# Designing a nanobody against a tRNA-binding domain

The target is the tRNA-binding domain of the phenylalanine–tRNA ligase beta subunit from Bdellovibrio bacteriovorus.

Target sequence: AKDFNHVVIGHILEKDKHPNADKLSLCRVSTGEGVVHQIVCGAQNHKAGDRVIVALPGAVLPGNFAIKKSAVRGVDSAGMLCSLKELGLATESEGIAILPADAPVGKAYA

Starting nanobody: QVQLVESGGGLVQVGGSLRLSCVVSGSISHIIIEGWYRQAPGKRREMVADITSHGGTDYAGSVKGRFTISRDNAKKTSYLQMNNVKPEDTGVYYCRLDSFEEYWGQGTQVTVSS

Predicted structure:
Amino acid sequence: AKDFNHVVIGHILEKDKHPNADKLSLCRVSTGEGVVHQIVCGAQNHKAGDRVIVALPGAVLPGNFAIKKSAVRGVDSAGMLCSLKELGLATESEGIAILPADAPVGKAYA
Amino acid sequence: QVQLVESGGGLVQVGGSLRLSCVVSGSISHIIIEGWYRQAPGKRREMVADITSHGGTDYAGSVKGRFTISRDNAKKTSYLQMNNVKPEDTGVYYCRLDSFEEYWGQGTQVTVSS
Repeated sequence: AKDFNHVVIGHILEKDKHPNADKLSLCRVSTGEGVVHQIVCGAQNHKAGDRVIVALPGAVLPGNFAIKKSAVRGVDSAGMLCSLKELGLATESEGIAILPADAPVGKAYA
Repeated sequence: QVQLVESGGGLVQVGGSLRLSCVVSGSISHIIIEGWYRQAPGKRREMVADITSHGGTDYAGSVKGRFTISRDNAKKTSYLQMNNVKPEDTGVYYCRLDSFEEYWGQGTQVTVSS
């Protein structure tokens, strides 16, 4: 299986509306070991409590797509919540991938 | 390397319609949100419409129900459909794209005449 460095299973602790763009969400995402990331996301299909696929800064996804820290509409984002399409696992997807509730937070997604 | 190019601006009569296009050229790997902004002389640039990479849309109150933002991913193009235009819609319209960096187009003039 292809190994994506810095792509891990996360747990959405909180989801709020982005202050400057109502259709963006501001997510606080745990990747285990007490580490929580702030990530801006434009998908609509996720909620607090979900297990998700997180690409952290330093990840390189299919298409030579390097993940970086950014400021999105004035709010810092330290990664990306991935769809299956973005990971090269599907040709289309609706929203981001939602994993089973028992997915092991912090473990590399492979 | 990434460029945004607006087109479709021009003169339109009050109550009429106009469609603006924004084509993304160059290589961009992740779009988080795109938008249209406008600026009338002497005023701040203001948001008109947003569309997220997953299809969520939002509008300024002054255009809601009259303007529609949409995106054609295959053509790397966003559209702003402007219906029932009013004199206060006159201004320069800019497309914006947010990925890991913020990109803006050069602007296209829309002038609403009676």

The target's site combines loops bearing K23, L24, G42 and R73 with strand residues such as F65 and V72. The nanobody meets it mainly through its binding loops, CDR1, CDR2 and CDR3. Numbering is sequential along each chain, not by an antibody scheme.

All structures here are predicted, and every binding outcome is computed from them rather than measured. Each design mutates the running best, initially the starting nanobody, and is compared with it.

## Around the target's R73

Problem: What does G to E at position 35, in CDR1, do?

Solution: Predicted binding is far weaker. The binder's G35 only grazes the target's R73, and the mutant cannot be placed reliably. Glutamate could pair with arginine, but there may be no room for its side chain.

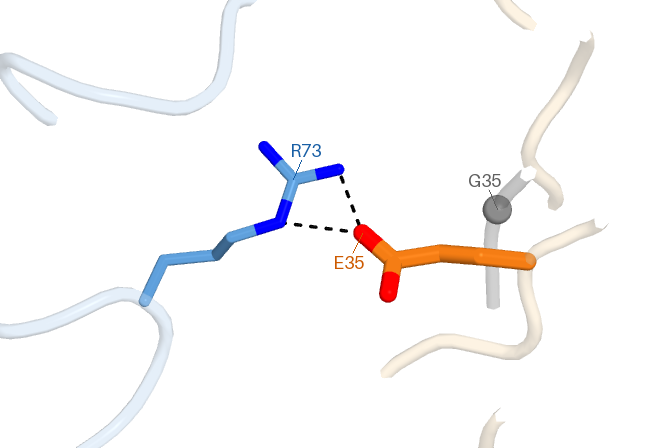
G to E at position 35 near the target's R73, with the old side chain gray, the new one orange and target residues blue. Each close-up shows one of several predicted models, with close polar atoms joined by dashes; the text counts only contacts that most of the models share.

Problem: How does I to L at position 33, also in CDR1, fare?

Solution: It makes predicted binding far weaker. The binder's I33 rests against the target's L24 and R73, whereas leucine yields no dependable complex. The two are equal in size but branch differently, which suggests that shape matters here.

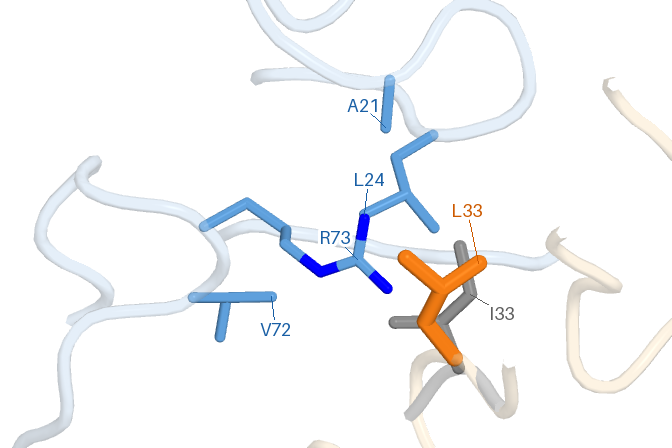
I to L at position 33, with target A21, L24, V72 and R73.

Problem: What follows from S to I at position 29, T to V at 57, D to E at 58 and D to K at 98?

Solution: Predicted binding is far weaker, with no clear docking. The binder's D98, in CDR3, forms a salt bridge with the target's R73, so lysine would plausibly turn attraction into repulsion. The other mutations, near the target's F65, K23 and D22, may contribute too.

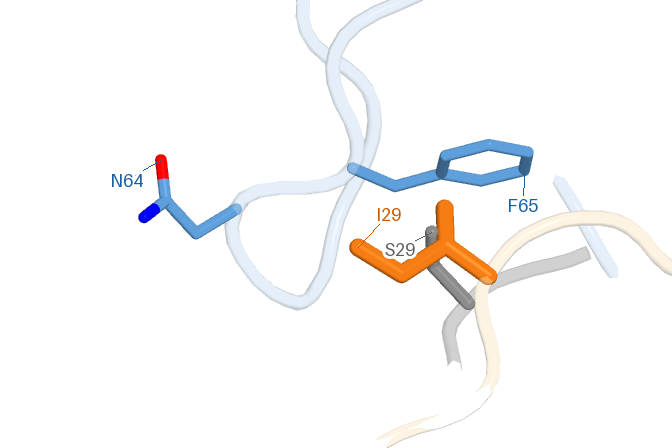
S to I at position 29, overlaid on the earlier pose, with target N64 and F65.

## The G42 loop and the F65 patch

Problem: What happens with H to Y at position 54, in CDR2?

Solution: Predicted binding is stronger, and this becomes the running best. Histidine lies against the target's G42, A43 and G95; tyrosine keeps those contacts and reaches E94. Small residues leave backbone exposed, which a larger flat ring probably covers better.

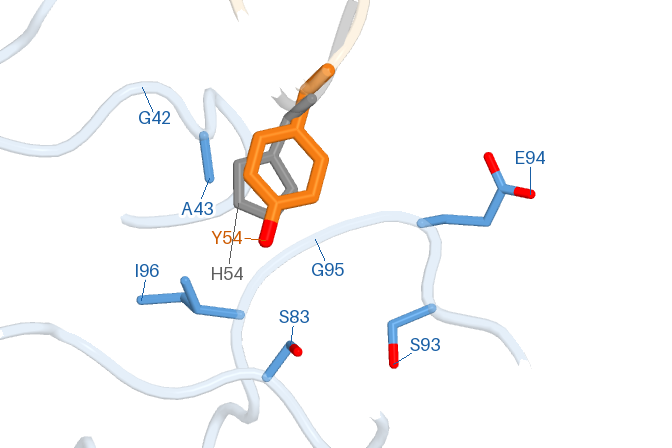
H to Y at position 54, with target G42, A43, E94, G95 and neighbors.

Problem: What about F to Y at position 100, in CDR3?

Solution: This time predicted binding is weaker. Both rings touch the target's F65, I67, K68 and S70, so the contacts do not explain the loss. One possibility is that the added hydroxyl sheds water without finding a partner.

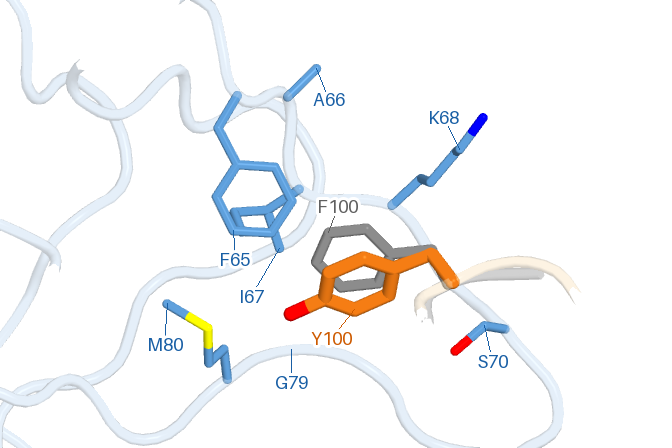
F to Y at position 100, with target F65, I67, K68, S70 and neighbors.

Problem: How does H to N at position 30, in CDR1, compare?

Solution: Predicted binding is about the same, so the mutation is not kept. Asparagine still touches the target's F65 but gives up M80 and a hydrogen bond to E86, while the binder's F100 gains the target's A66. Either the lost contacts matter little or the gain offsets them.

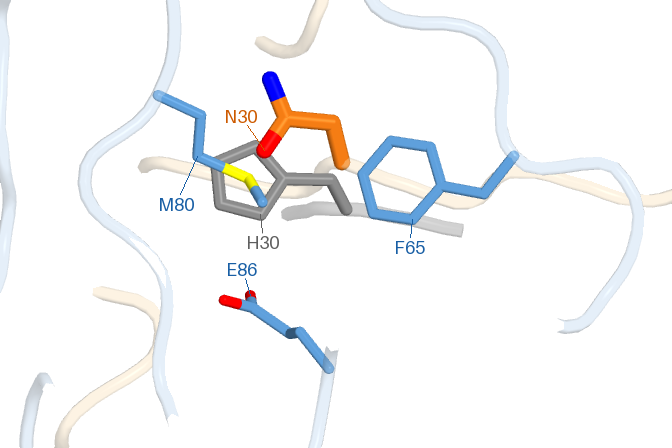
H to N at position 30, with target F65, M80 and E86.

## The surface by L24 and V72

Problem: What does I to M at position 33 do?

Solution: The mutation gives weaker predicted binding. Methionine keeps the target's L24 and R73 and adds A21, but the binder's framework residue Y37 stops packing against R73. The longer, flexible chain may disturb the fit around that arginine.

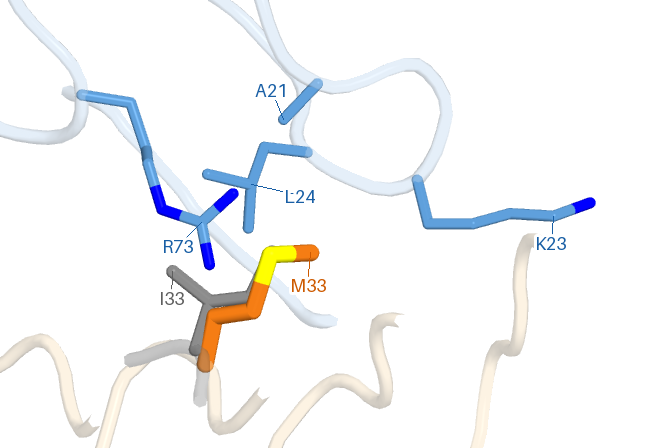
I to M at position 33, with target A21, K23, L24 and R73.

Problem: How do I to Y at position 32, R to G at 96, F to H at 100 and E to V at 101 fare together?

Solution: Predicted binding is far weaker, and the nanobody's placement is uncertain. The binder's I32 covers the target's V72, R96 adjoins R73, F100 occupies the F65 patch and E101 brushes K68. Disrupted hydrophobic packing is plausible, but no mutation can be singled out.

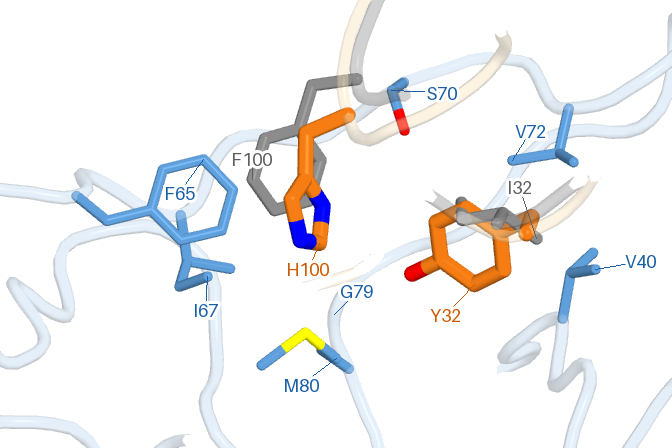
F to H at position 100 and I to Y at 32, with target F65, I67, S70, V72 and neighbors.

Problem: What comes of I to Y at position 33?

Solution: Far weaker predicted binding results, with no trustworthy complex. A ring may be too bulky for the space by the target's L24 and R73. Since leucine and methionine also lose, isoleucine's compact, early-branching shape seems to be what fits.

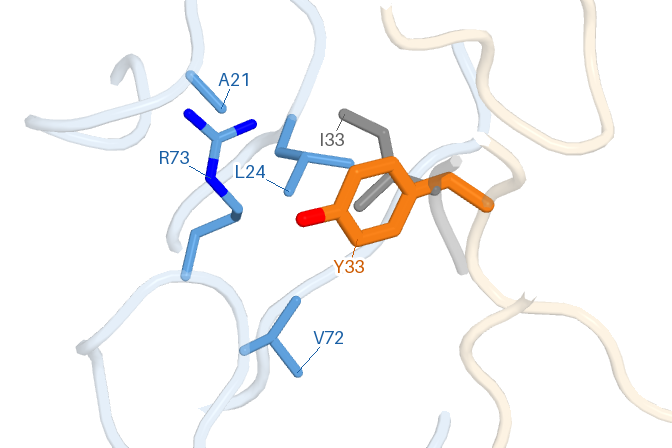
I to Y at position 33, with target A21, L24, V72 and R73.

## CDR2 and the target's K23

Problem: What is the effect of T to Q at position 52?

Solution: Predicted binding is weaker. Both residues touch the target's K23, glutamine hydrogen-bonds to the G42 backbone, and the binder's I32 gains the target's L24. These contacts do not account for the loss. Threonine makes that same bond in other predictions, so the longer chain may add only flexibility.

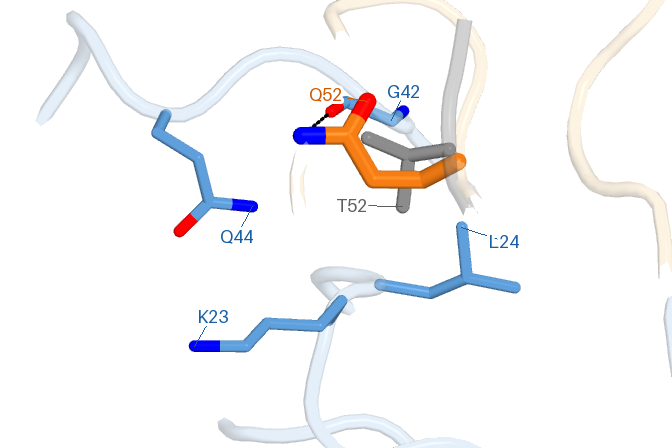
T to Q at position 52, with target K23, L24, G42 and Q44.

Problem: What does G to A at position 56 bring?

Solution: It brings stronger predicted binding and a new running best. Glycine scarcely reaches the target's K23, whereas alanine nestles against K23 and Q44, and the binder's D58 now meets K23 too. The methyl group probably fills a small gap and may steady the loop.

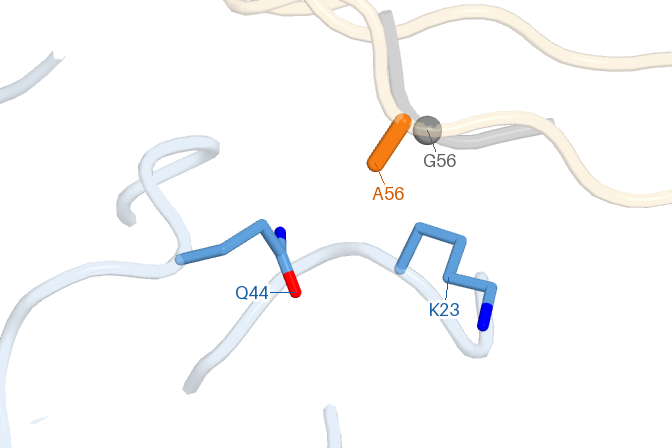
G to A at position 56, with target K23 and Q44.

## Across the binding loops

Problem: How does S to R at position 29, in CDR1, fare?

Solution: Predicted binding is essentially unchanged, and the running best stands. Arginine keeps serine's contact with the target's F65 and adds hydrogen bonds to the P62 and G63 backbone. Competition from water and the cost of fixing a long chain may cancel their value.

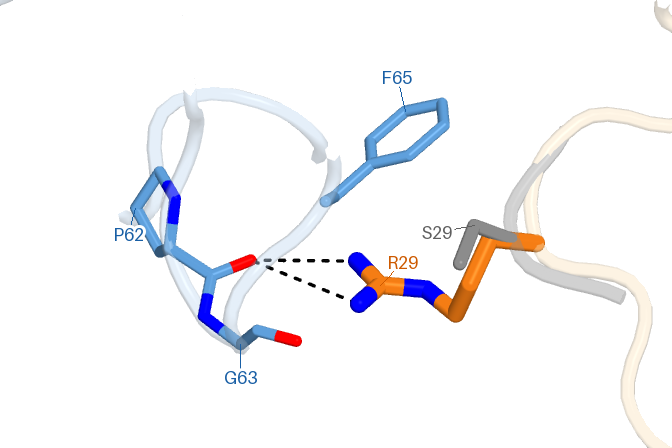
S to R at position 29, with target P62, G63 and F65.

Problem: What follows from S to P at position 29, I to L at 33, G to R at 35 and R to L at 96?

Solution: Predicted binding is far weaker, with no reliable arrangement. All but the proline alter the surroundings of the target's R73. Leucine at 33 is already very damaging alone, so this says little about the other mutations.

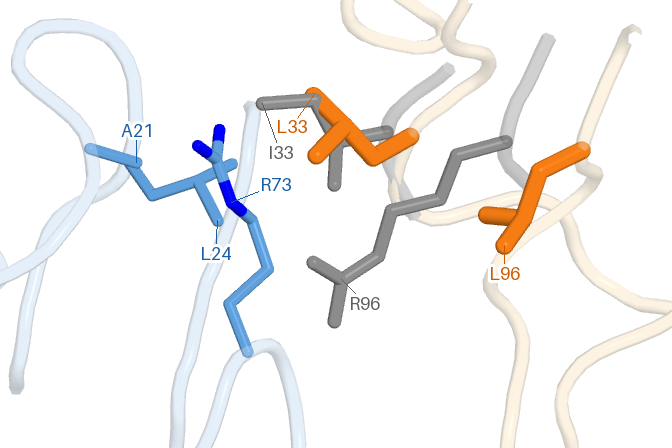
I to L at position 33 and R to L at 96, with target A21, L24 and R73.

Problem: What happens with Y to R at position 54?

Solution: This leaves predicted binding far weaker. Of tyrosine's target partners G42, A43, E94 and G95, arginine retains only G95. The binder's T52 loses its hydrogen bond and packing with G42, and A56 loses Q44, although I32 gains L24. A ring at 54 appears to seat the whole of CDR2.

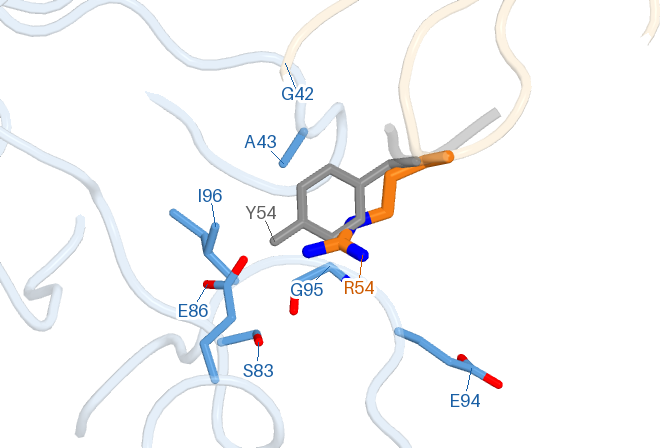
Y to R at position 54, with target G42, A43, E94, G95 and neighbors.

Problem: What do S to R at position 29, H to N at 30, S to N at 53 and T to D at 57 do together?

Solution: Predicted binding is stronger, and all four enter the running best. The binder's R29 and N30 touch the target's F65, though M80 is lost. N53 newly grazes the target's G42, and D57 makes a backbone hydrogen bond to K23, which threonine only brushed. The binder's T52 and Y54 gain the target's L24 and I96, respectively. The mutations at 29 and 30 are neutral singly, which points toward CDR2, but no design isolates the cause.

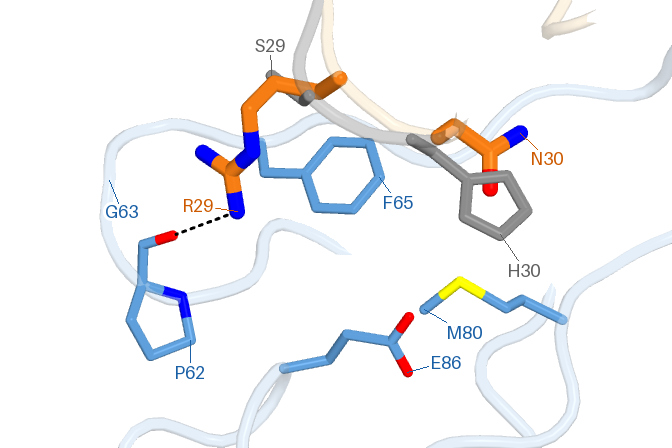
H to N at position 30 and S to R at 29, with target P62, G63, F65, M80 and E86.

Problem: How about R to H at position 29, G to W at 35, R to Q at 96 and S to Q at 99?

Solution: Predicted binding is far weaker, and no convincing complex emerges. The binder's R29 touches the target's F65, S99 skims S70 and V72, and G35 and R96 border R73. Tryptophan could crowd position 35, as glutamate may, but the effects cannot be separated.

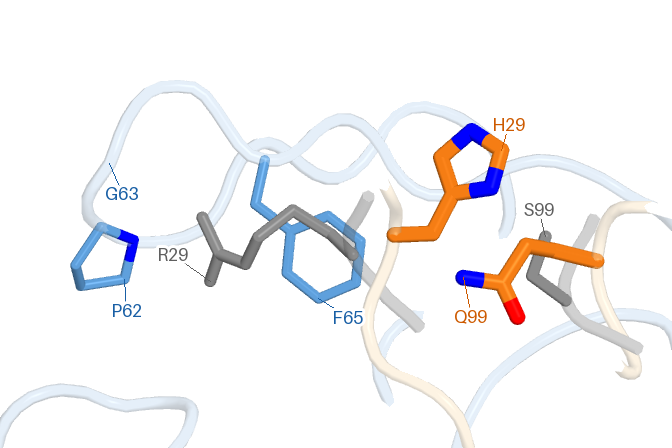
R to H at position 29 and S to Q at 99, overlaid on the earlier pose, with target P62, G63 and F65.

Problem: What results from I to A at position 33, D to K at 50, Y to F at 54 and S to G at 99?

Solution: The set makes predicted binding far weaker and the docking uncertain. Lysine replaces a CDR2 salt bridge to the target's R73 with a like charge, and alanine shortens the chain that meets L24. Either could be costly, so phenylalanine at 54 and glycine at 99 cannot be judged.

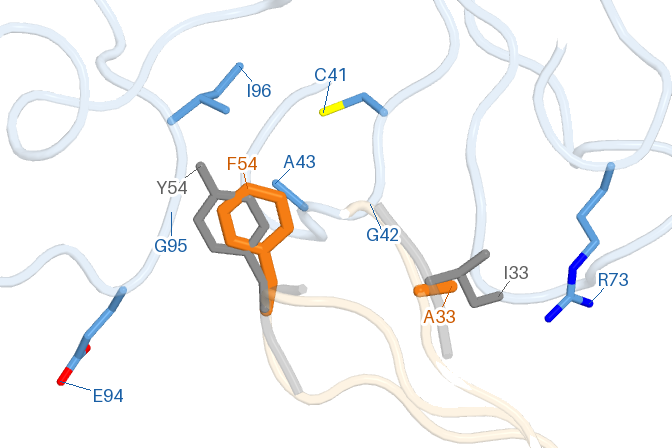
Y to F at position 54 and I to A at 33, overlaid on the earlier pose, with target G42, R73, E94, I96 and neighbors.

Problem: How do D to L at position 50, T to L at 52, Y to Q at 54 and D to N at 57 compare?

Solution: Predicted binding is far weaker, without a credible placement. CDR2 gives up the charge that pairs with the target's R73, the threonine that bonds to G42 and the ring over G95, and changes the residue bonded to K23. These losses may compound, though their shares are unknown.

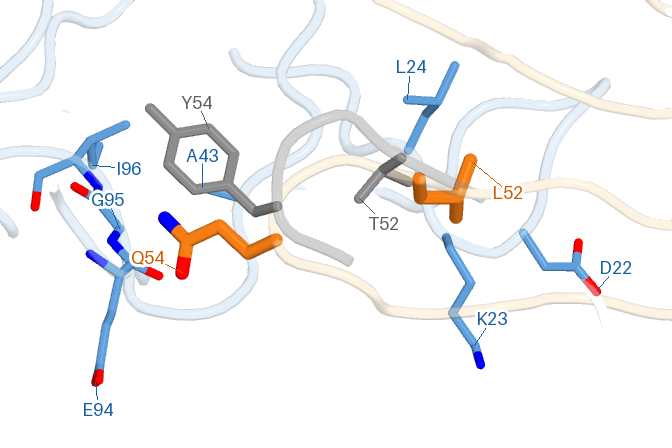
Y to Q at position 54 and T to L at 52, overlaid on the earlier pose, with target K23, L24, A43, G95 and neighbors.

## The whole interface

The best design overall carries R29, N30, N53, Y54, A56 and D57. Its predicted binding is far stronger than the start's, and its interface is modelled with confidence.

Final sequence: QVQLVESGGGLVQVGGSLRLSCVVSGSIRNIIIEGWYRQAPGKRREMVADITNYGADDYAGSVKGRFTISRDNAKKTSYLQMNNVKPEDTGVYYCRLDSFEEYWGQGTQVTVSS

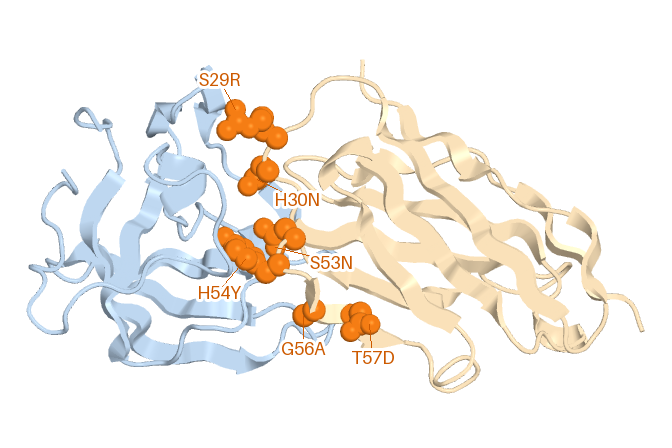
The final complex, with the target pale blue, the binder pale orange and side chains that differ from the start as orange spheres.

Around the target's R73, the predictions favor isoleucine at binder position 33 and glycine at 35, with D50 and D98 supplying salt bridges and Y37 a hydrogen bond. The acids are never mutated alone, so their importance is inferred. The same holds for the binder's R96, which stays despite its like charge.

Along the target's K23, G42 and G95 loops, the predictions favor tyrosine at binder position 54, alanine at 56 and short, polar threonine at 52, with N53 and D57 supported only as part of a group. Toward the target's F65 and V72, they favor phenylalanine at binder position 100 and retain I32, while 29 and 30 tolerate the polar swaps tried singly.

They argue against reshaping position 33, enlarging 35, lengthening 52, losing the ring at 54, adding a hydroxyl at 100 and, less directly, replacing the acids beside the target's R73 with lysine.